User: The target is the S4 RNA-binding domain of Chlamydia muridarum tyrosine--tRNA ligase: KRWLDVVVQLGFCSSKGEARRLIQQRGLYVNQEPLIDEQSVLDGTYLCFDRYILLSQGKKKKQVIDLN

The starting nanobody is: EVQLVESGGGLVQPGGSLRLSCAASGFTSRVYIMSWVRQAPGKGLEWIGRIITPWDPDYNPSLKSLVTISRDNSKNTLYLQMNSLRAEDTATYYCAKDRLNYIVDEGSTDNIDYWGQGTTVTVSS

Backbone model:
Amino acid sequence: KRWLDVVVQLGFCSSKGEARRLIQQRGLYVNQEPLIDEQSVLDGTYLCFDRYILLSQGKKKKQVIDLN
Amino acid sequence: EVQLVESGGGLVQPGGSLRLSCAASGFTSRVYIMSWVRQAPGKGLEWIGRIITPWDPDYNPSLKSLVTISRDNSKNTLYLQMNSLRAEDTATYYCAKDRLNYIVDEGSTDNIDYWGQGTTVTVSS
Repeated sequence: KRWLDVVVQLGFCSSKGEARRLIQQRGLYVNQEPLIDEQSVLDGTYLCFDRYILLSQGKKKKQVIDLN
Repeated sequence: EVQLVESGGGLVQPGGSLRLSCAASGFTSRVYIMSWVRQAPGKGLEWIGRIITPWDPDYNPSLKSLVTISRDNSKNTLYLQMNSLRAEDTATYYCAKDRLNYIVDEGSTDNIDYWGQGTTVTVSS
């Protein structure tokens, strides 16, 4: 699952267009690191404590994802 | 049961520094969201900063140069270091915990579900 699809499914972004623009602008952060490639996928390498991921849009909003 | 107990308040001279502590217990998750919030006499709440463990803290931009939030995981204690204190920093300082699994807007206190009782800081000659 690509990150751009994931953030729309979670309601973090309202559309894939918004998500793509945010990634292109380096405004979408996963665990406080910006996503660079809009084709990047969510996988186990992002998991903190095997369960949690922090999404951020700059400093405006944040969401903890619990994958369990 | 979540419990939050602030300490370290007191009287400090202008230009001085102070470190506040928040002893926390009763958390059921290794990831948690905590804030420092203050209320000056006769004023509303002012959010100081937020930490989402294990990630780095965020700060109110107007206070960022004056404060540092840190924690000691071995003691479950959150700290607020304050420097170059002025009379306008006189307030009751609260430690607080947000609910997990909500979108957290910068500066919002709307999702706080537990508050400490506060510790009072007075900055005066």

Where do they meet?

Reply: All structures and outcomes here are computed predictions, untested by experiment. Numbering is sequential along each chain, not by an antibody scheme.

The binder's CDR1 lies against target Phe49, Tyr52 and Val64. In CDR2, Trp55 rests among target Asn31, Gln32, Cys48, Ile53 and Leu54. CDR3 runs beside the target's lysine-rich stretch from Lys59 to Val64.

User: Taking that as the working design, what does p.Asp56Asn do?

Reply: Predicted affinity is essentially unchanged, so the substitution is not kept. Either residue at this CDR2 position makes a backbone hydrogen bond with target Gln32, which suggests that the charge is dispensable.

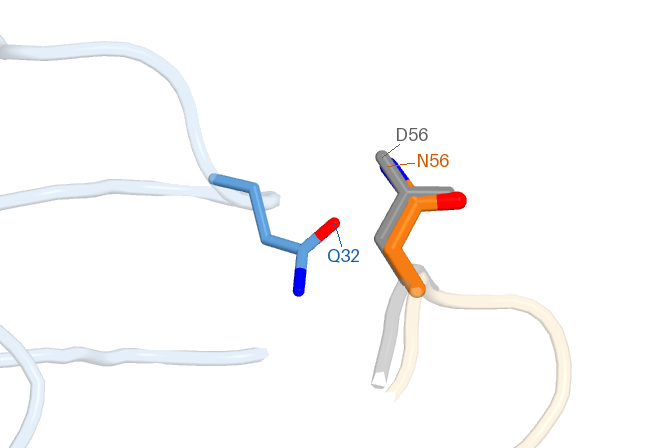
p.Asp56Asn beside target Gln32, with the old side chain gray, the new one orange and the target blue. Only one of the repeated predictions is pictured each time, with dashes for its possible hydrogen bonds; some don't hold up in repeat predictions, and the text doesn't count them.

User: And p.Arg30His + p.Asp56Asn?

Reply: Predicted affinity decreases sharply. Arg30 in CDR1 lies against target Phe49, whereas the mutant cannot be placed reliably. Since Asn56 alone is tolerated, histidine is the likely cause, perhaps because its ring cannot follow arginine's flexible chain.

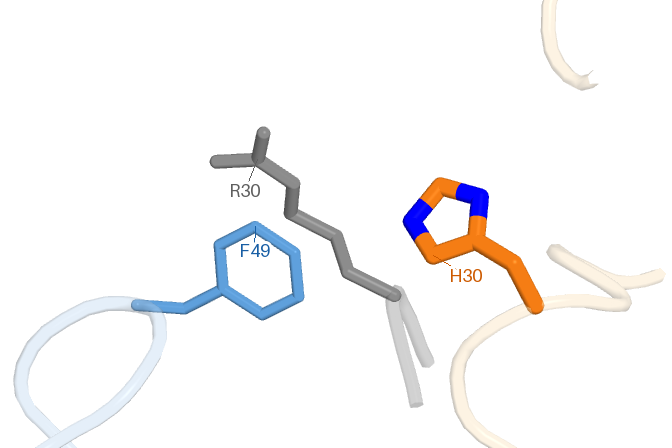
p.Arg30His overlaid on the working design's pose, near target Phe49.

User: What about p.Arg30Leu + p.Val104Glu?

Reply: Predicted affinity holds level, and the working design stays. Leu30 preserves the contact with target Phe49. In CDR3, Glu104 loses valine's backbone hydrogen bond to target Lys62, but binder Ile103 takes it over and binder Asn101 pairs with target Val64. This rearrangement may offset the loss.

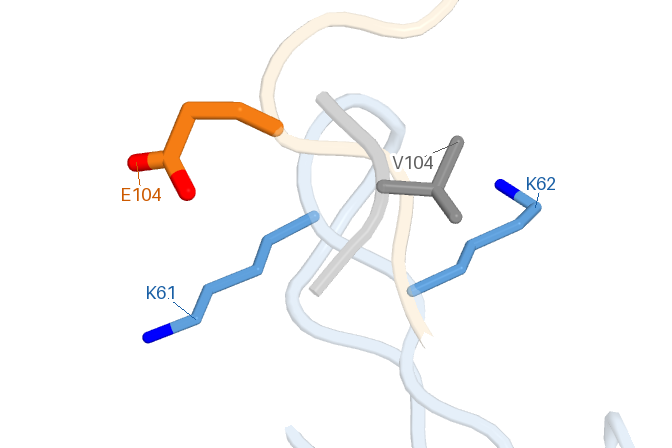
p.Val104Glu with target Lys61 and Lys62.

User: How does p.Val31Leu + p.Ile103Asn fare?

Reply: There is a large decrease in predicted affinity, with no dependable pose. Binder Val31 fits among target Phe49, Tyr52 and Val64, while binder Ile103 touches target Lys61 and Gln63. Either added bulk at the first site or a shorter, polar side chain at the second could be responsible.

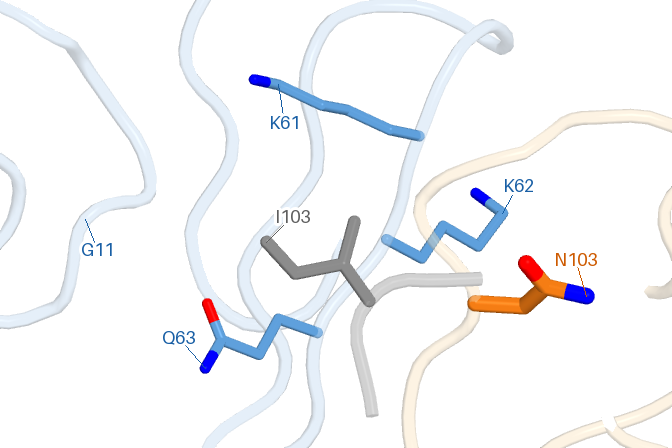
p.Ile103Asn superimposed on the working design's pose, with target Gly11 and Lys61 to Gln63.

User: And p.Ile52Trp + p.Trp55Tyr?

Reply: Predicted affinity decreases steeply, and the binder's position becomes uncertain. Binder Ile52 normally leans on target Lys62, where tryptophan may be too large. Tyrosine may also cover less of the patch beneath binder Trp55. The two effects cannot be separated.

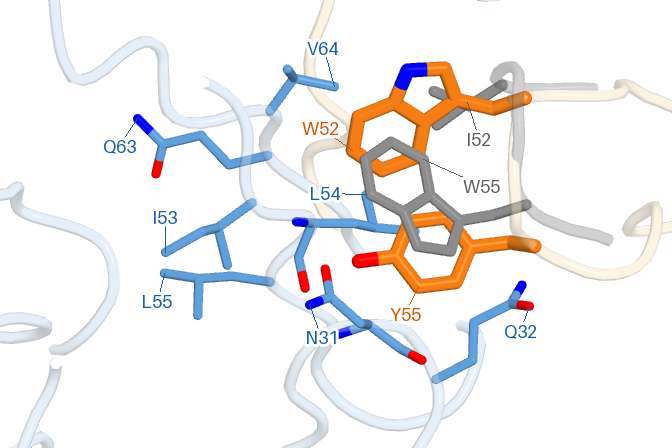
p.Ile52Trp + p.Trp55Tyr overlaid on the working design's pose, with target residues including Asn31, Gln32, Ile53 and Leu54.

User: What happens with p.Ser29Asp + p.Ile103Gln?

Reply: Predicted affinity increases, and this mutant becomes the working design. Asp29 in CDR1 keeps serine's hydrogen bond to target Tyr52, and a carboxylate may be the better acceptor. Gln103 stays against target Lys61 but leaves target Gln63. This pair alone does not show which substitution helps.

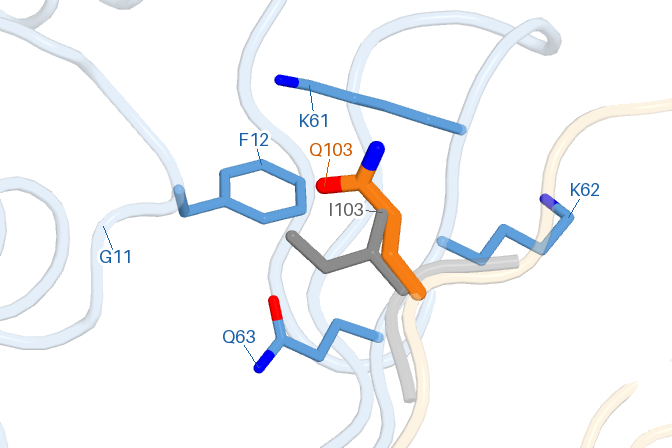
p.Ile103Gln with target Gly11, Phe12 and Lys61 to Gln63.

User: What about p.Trp55Leu + p.Gln103Phe?

Reply: Predicted affinity decreases greatly, and no trustworthy pose emerges. Leucine lacks the broad ring that reaches from target Asn31 to Leu54, a plausible cause, although phenylalanine beside target Lys61 could also contribute.

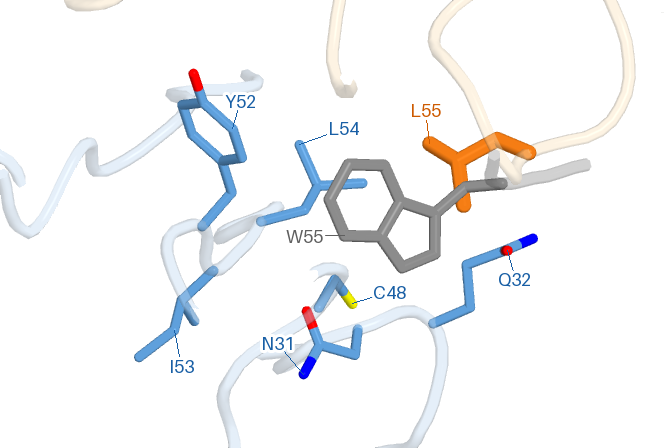
p.Trp55Leu with target Asn31, Gln32, Cys48 and Tyr52 to Leu54.

User: And p.Asp56Phe?

Reply: This substitution decreases predicted affinity sharply. Asp56 makes a backbone hydrogen bond with target Gln32, but the mutant has no reliable placement. As asparagine is tolerated, the position seems to suit a small polar residue rather than a bulky hydrophobic ring.

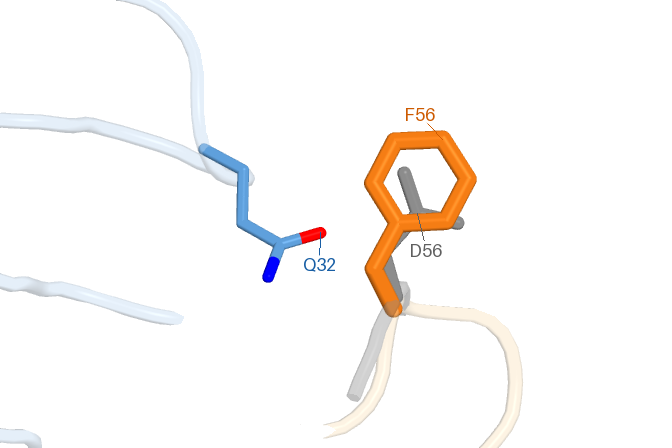
p.Asp56Phe beside target Gln32.

User: What does p.Gln103Ile do?

Reply: Predicted affinity barely moves, so Gln103 stays. Isoleucine keeps the contact with target Lys61 and regains target Gln63. This mutant differs from the start only by Asp29, which points to that aspartate as the source of the earlier gain.

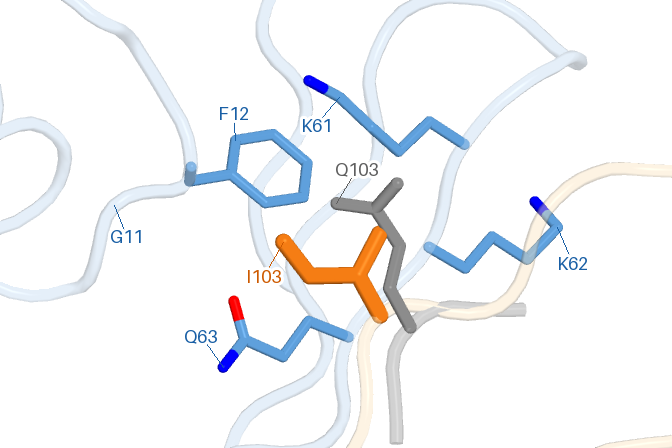
p.Gln103Ile with target Gly11, Phe12 and Lys61 to Gln63.

User: How about p.Asp29Ser + p.Ile52Leu?

Reply: Predicted affinity decreases markedly, leaving no credible pose. Serine already hydrogen-bonds to target Tyr52 in the starting design, so suspicion falls on binder Leu52. Its different branching may fit poorly against target Lys62, though it is not tested alone.

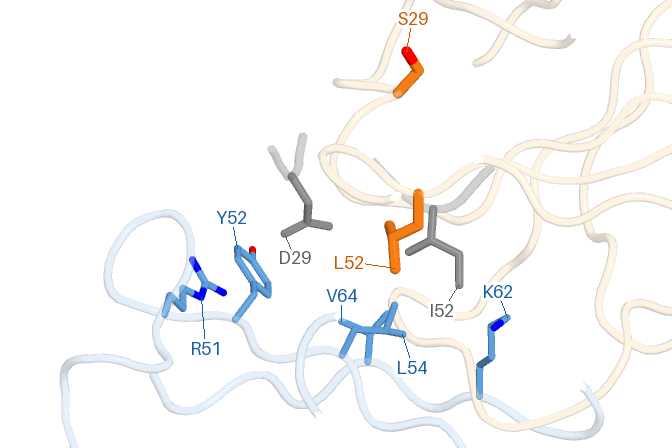
p.Asp29Ser + p.Ile52Leu overlaid on the working design's pose, with target Arg51, Tyr52, Leu54, Lys62 and Val64.

User: And p.Val104Asp + p.Glu106Tyr?

Reply: Predicted affinity decreases. Asp104 loses the backbone hydrogen bond to target Lys62, while Tyr106 keeps its own to target Lys60 but leaves target Lys59. Binder Val31 and Ile52 also lose touch with target Val64 and Lys62, respectively. Aspartate favors an extended backbone less than valine does, which may loosen the pairing, and removing glutamate near lysines may also cost something.

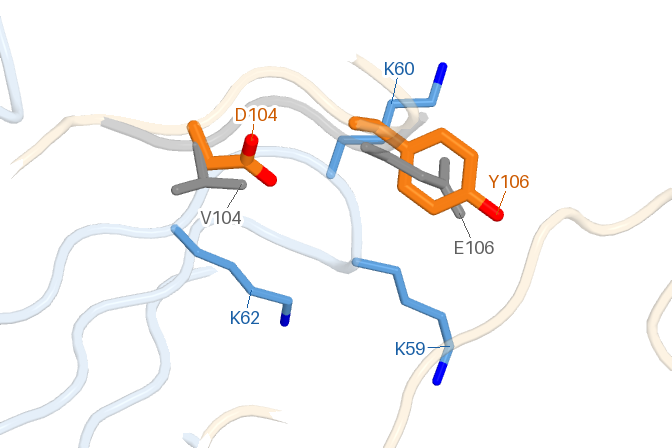
p.Val104Asp + p.Glu106Tyr with target Lys59, Lys60 and Lys62.

User: What comes of p.Tyr102Gly + p.Gln103Ile?

Reply: Predicted affinity increases, and both substitutions enter the working design. Binder position 102 only grazes the target before and after, but Ile103 now reaches target Phe12 as well as Lys61 and Gln63. Isoleucine alone makes no difference, so glycine probably supplies the gain, perhaps by letting CDR3 settle closer.

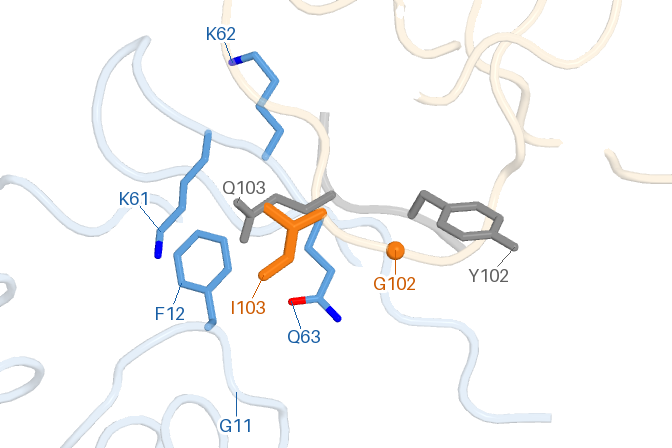
p.Tyr102Gly + p.Gln103Ile with target Gly11, Phe12 and Lys61 to Gln63.

User: And p.Asp105Tyr?

Reply: Predicted affinity increases greatly, and Tyr105 is carried forward. Aspartate only brushes target Lys60 and Lys61, whereas tyrosine lies against Lys61, plausibly using its ring to cover the lysine's hydrocarbon chain. Binder Asp58 also gains a salt bridge to target Lys59.

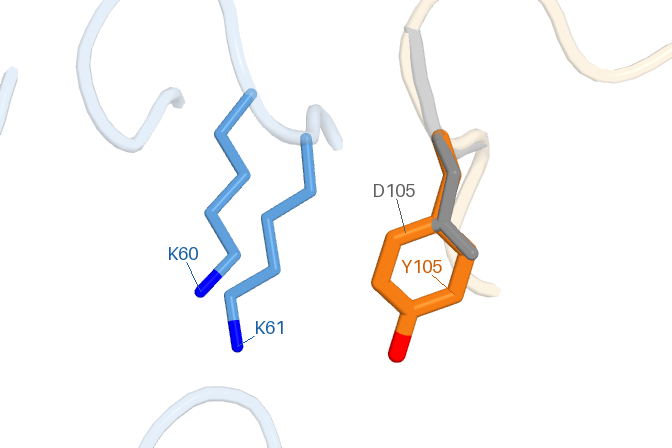
p.Asp105Tyr with target Lys60 and Lys61.

User: What about p.Asp29Ile + p.Pro54Trp?

Reply: The result is a large decrease in predicted affinity. Ile29 loses the hydrogen bond to target Tyr52. Binder Trp54 keeps proline's contacts with target Cys48 and Phe49 and adds target Leu54, but may crowd binder Trp55, which loses target Cys48 and Ile53. New contacts elsewhere evidently do not compensate.

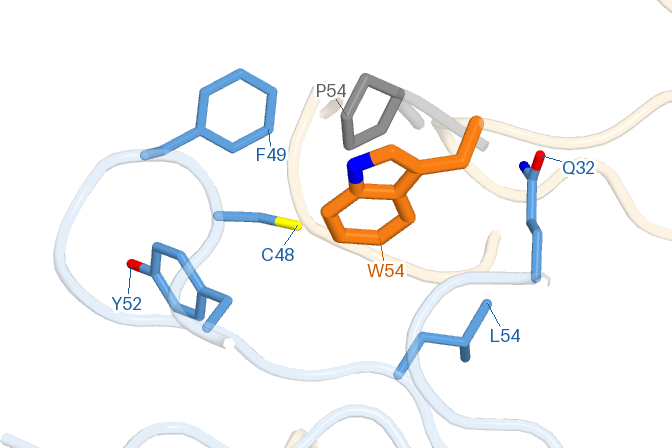
p.Pro54Trp with target Gln32, Cys48, Phe49, Tyr52 and Leu54.

User: How does p.Arg30Tyr + p.Ile103Leu compare?

Reply: Predicted affinity decreases. Tyr30 still meets target Phe49, while Leu103 keeps target Phe12 and Gln63 but loses Lys61. That loss may matter, though an effect of tyrosine cannot be excluded.

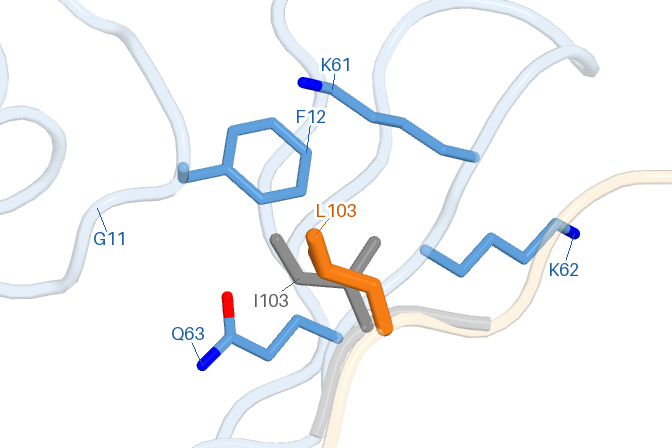
p.Ile103Leu with target Gly11, Phe12 and Lys61 to Gln63.

User: And p.Glu106Leu?

Reply: Predicted affinity is about the same, so Glu106 remains. Leucine likewise rests against target Lys59 and Lys60 and keeps the backbone hydrogen bond to the latter. The backbone apparently matters more here than the charge.

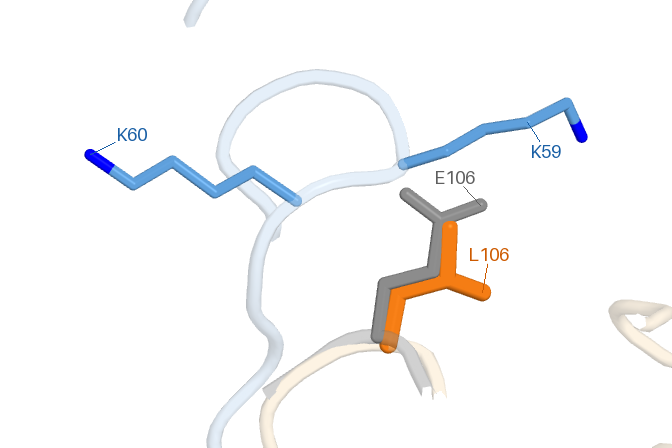
p.Glu106Leu with target Lys59 and Lys60.

User: What does p.Trp55Val + p.Tyr105Trp do?

Reply: It decreases predicted affinity and is not kept. Val55 retains only target Gln32 from tryptophan's patch, and binder Asp56 loses its hydrogen bond to that residue. Trp105 covers target Lys60 as well as Lys61, but binder Ile103 leaves target Phe12. The shrunken CDR2 contact is a likely cause, though neither substitution is isolated.

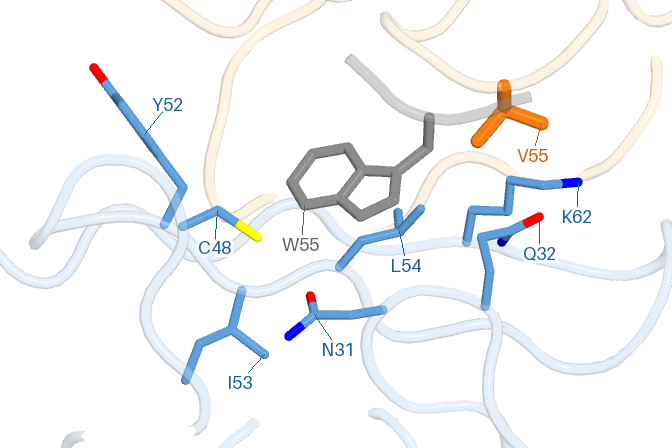
p.Trp55Val with target Asn31, Gln32, Cys48, Tyr52 to Leu54, and Lys62.

User: Which design is best overall?

Reply: It carries p.Ser29Asp + p.Tyr102Gly + p.Asp105Tyr, with predicted affinity far above the start: EVQLVESGGGLVQPGGSLRLSCAASGFTDRVYIMSWVRQAPGKGLEWIGRIITPWDPDYNPSLKSLVTISRDNSKNTLYLQMNSLRAEDTATYYCAKDRLNGIVYEGSTDNIDYWGQGTTVTVSS

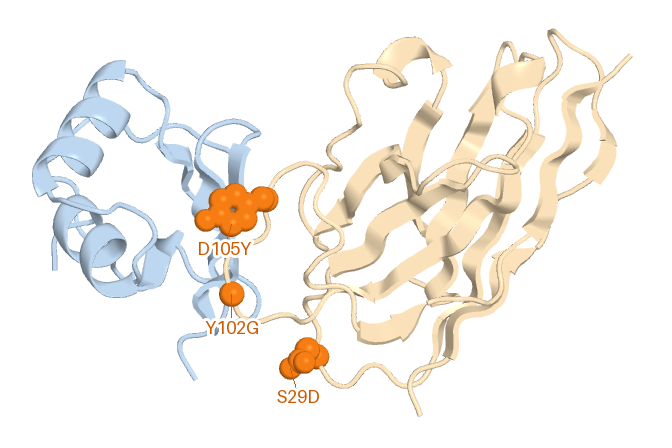
The final complex, with the target pale blue, the binder pale orange and side chains that differ from the start as orange spheres.

User: What does this target want from a binder?

Reply: The predictions favor a CDR3 that pairs its backbone with target Lys60 and Lys62 and covers target Lys61 with side chains. In the binder, that means flexible Gly102, branched Ile103 and Val104, and aromatic Tyr105, with the charge at 106 optional.

In CDR1 they favor Asp29 bonding to target Tyr52, with Arg30 and compact Val31 against target Phe49. In CDR2 they favor Ile52, Pro54, the broad ring of Trp55, a small polar residue at 56, and Asp58 pairing with target lysines.

They disfavor phenylalanine at binder position 56 and probably histidine at 30. Mutants that shrink binder Trp55 or replace binder Val31, Ile52 or Pro54 also fare poorly, although each carries a second substitution.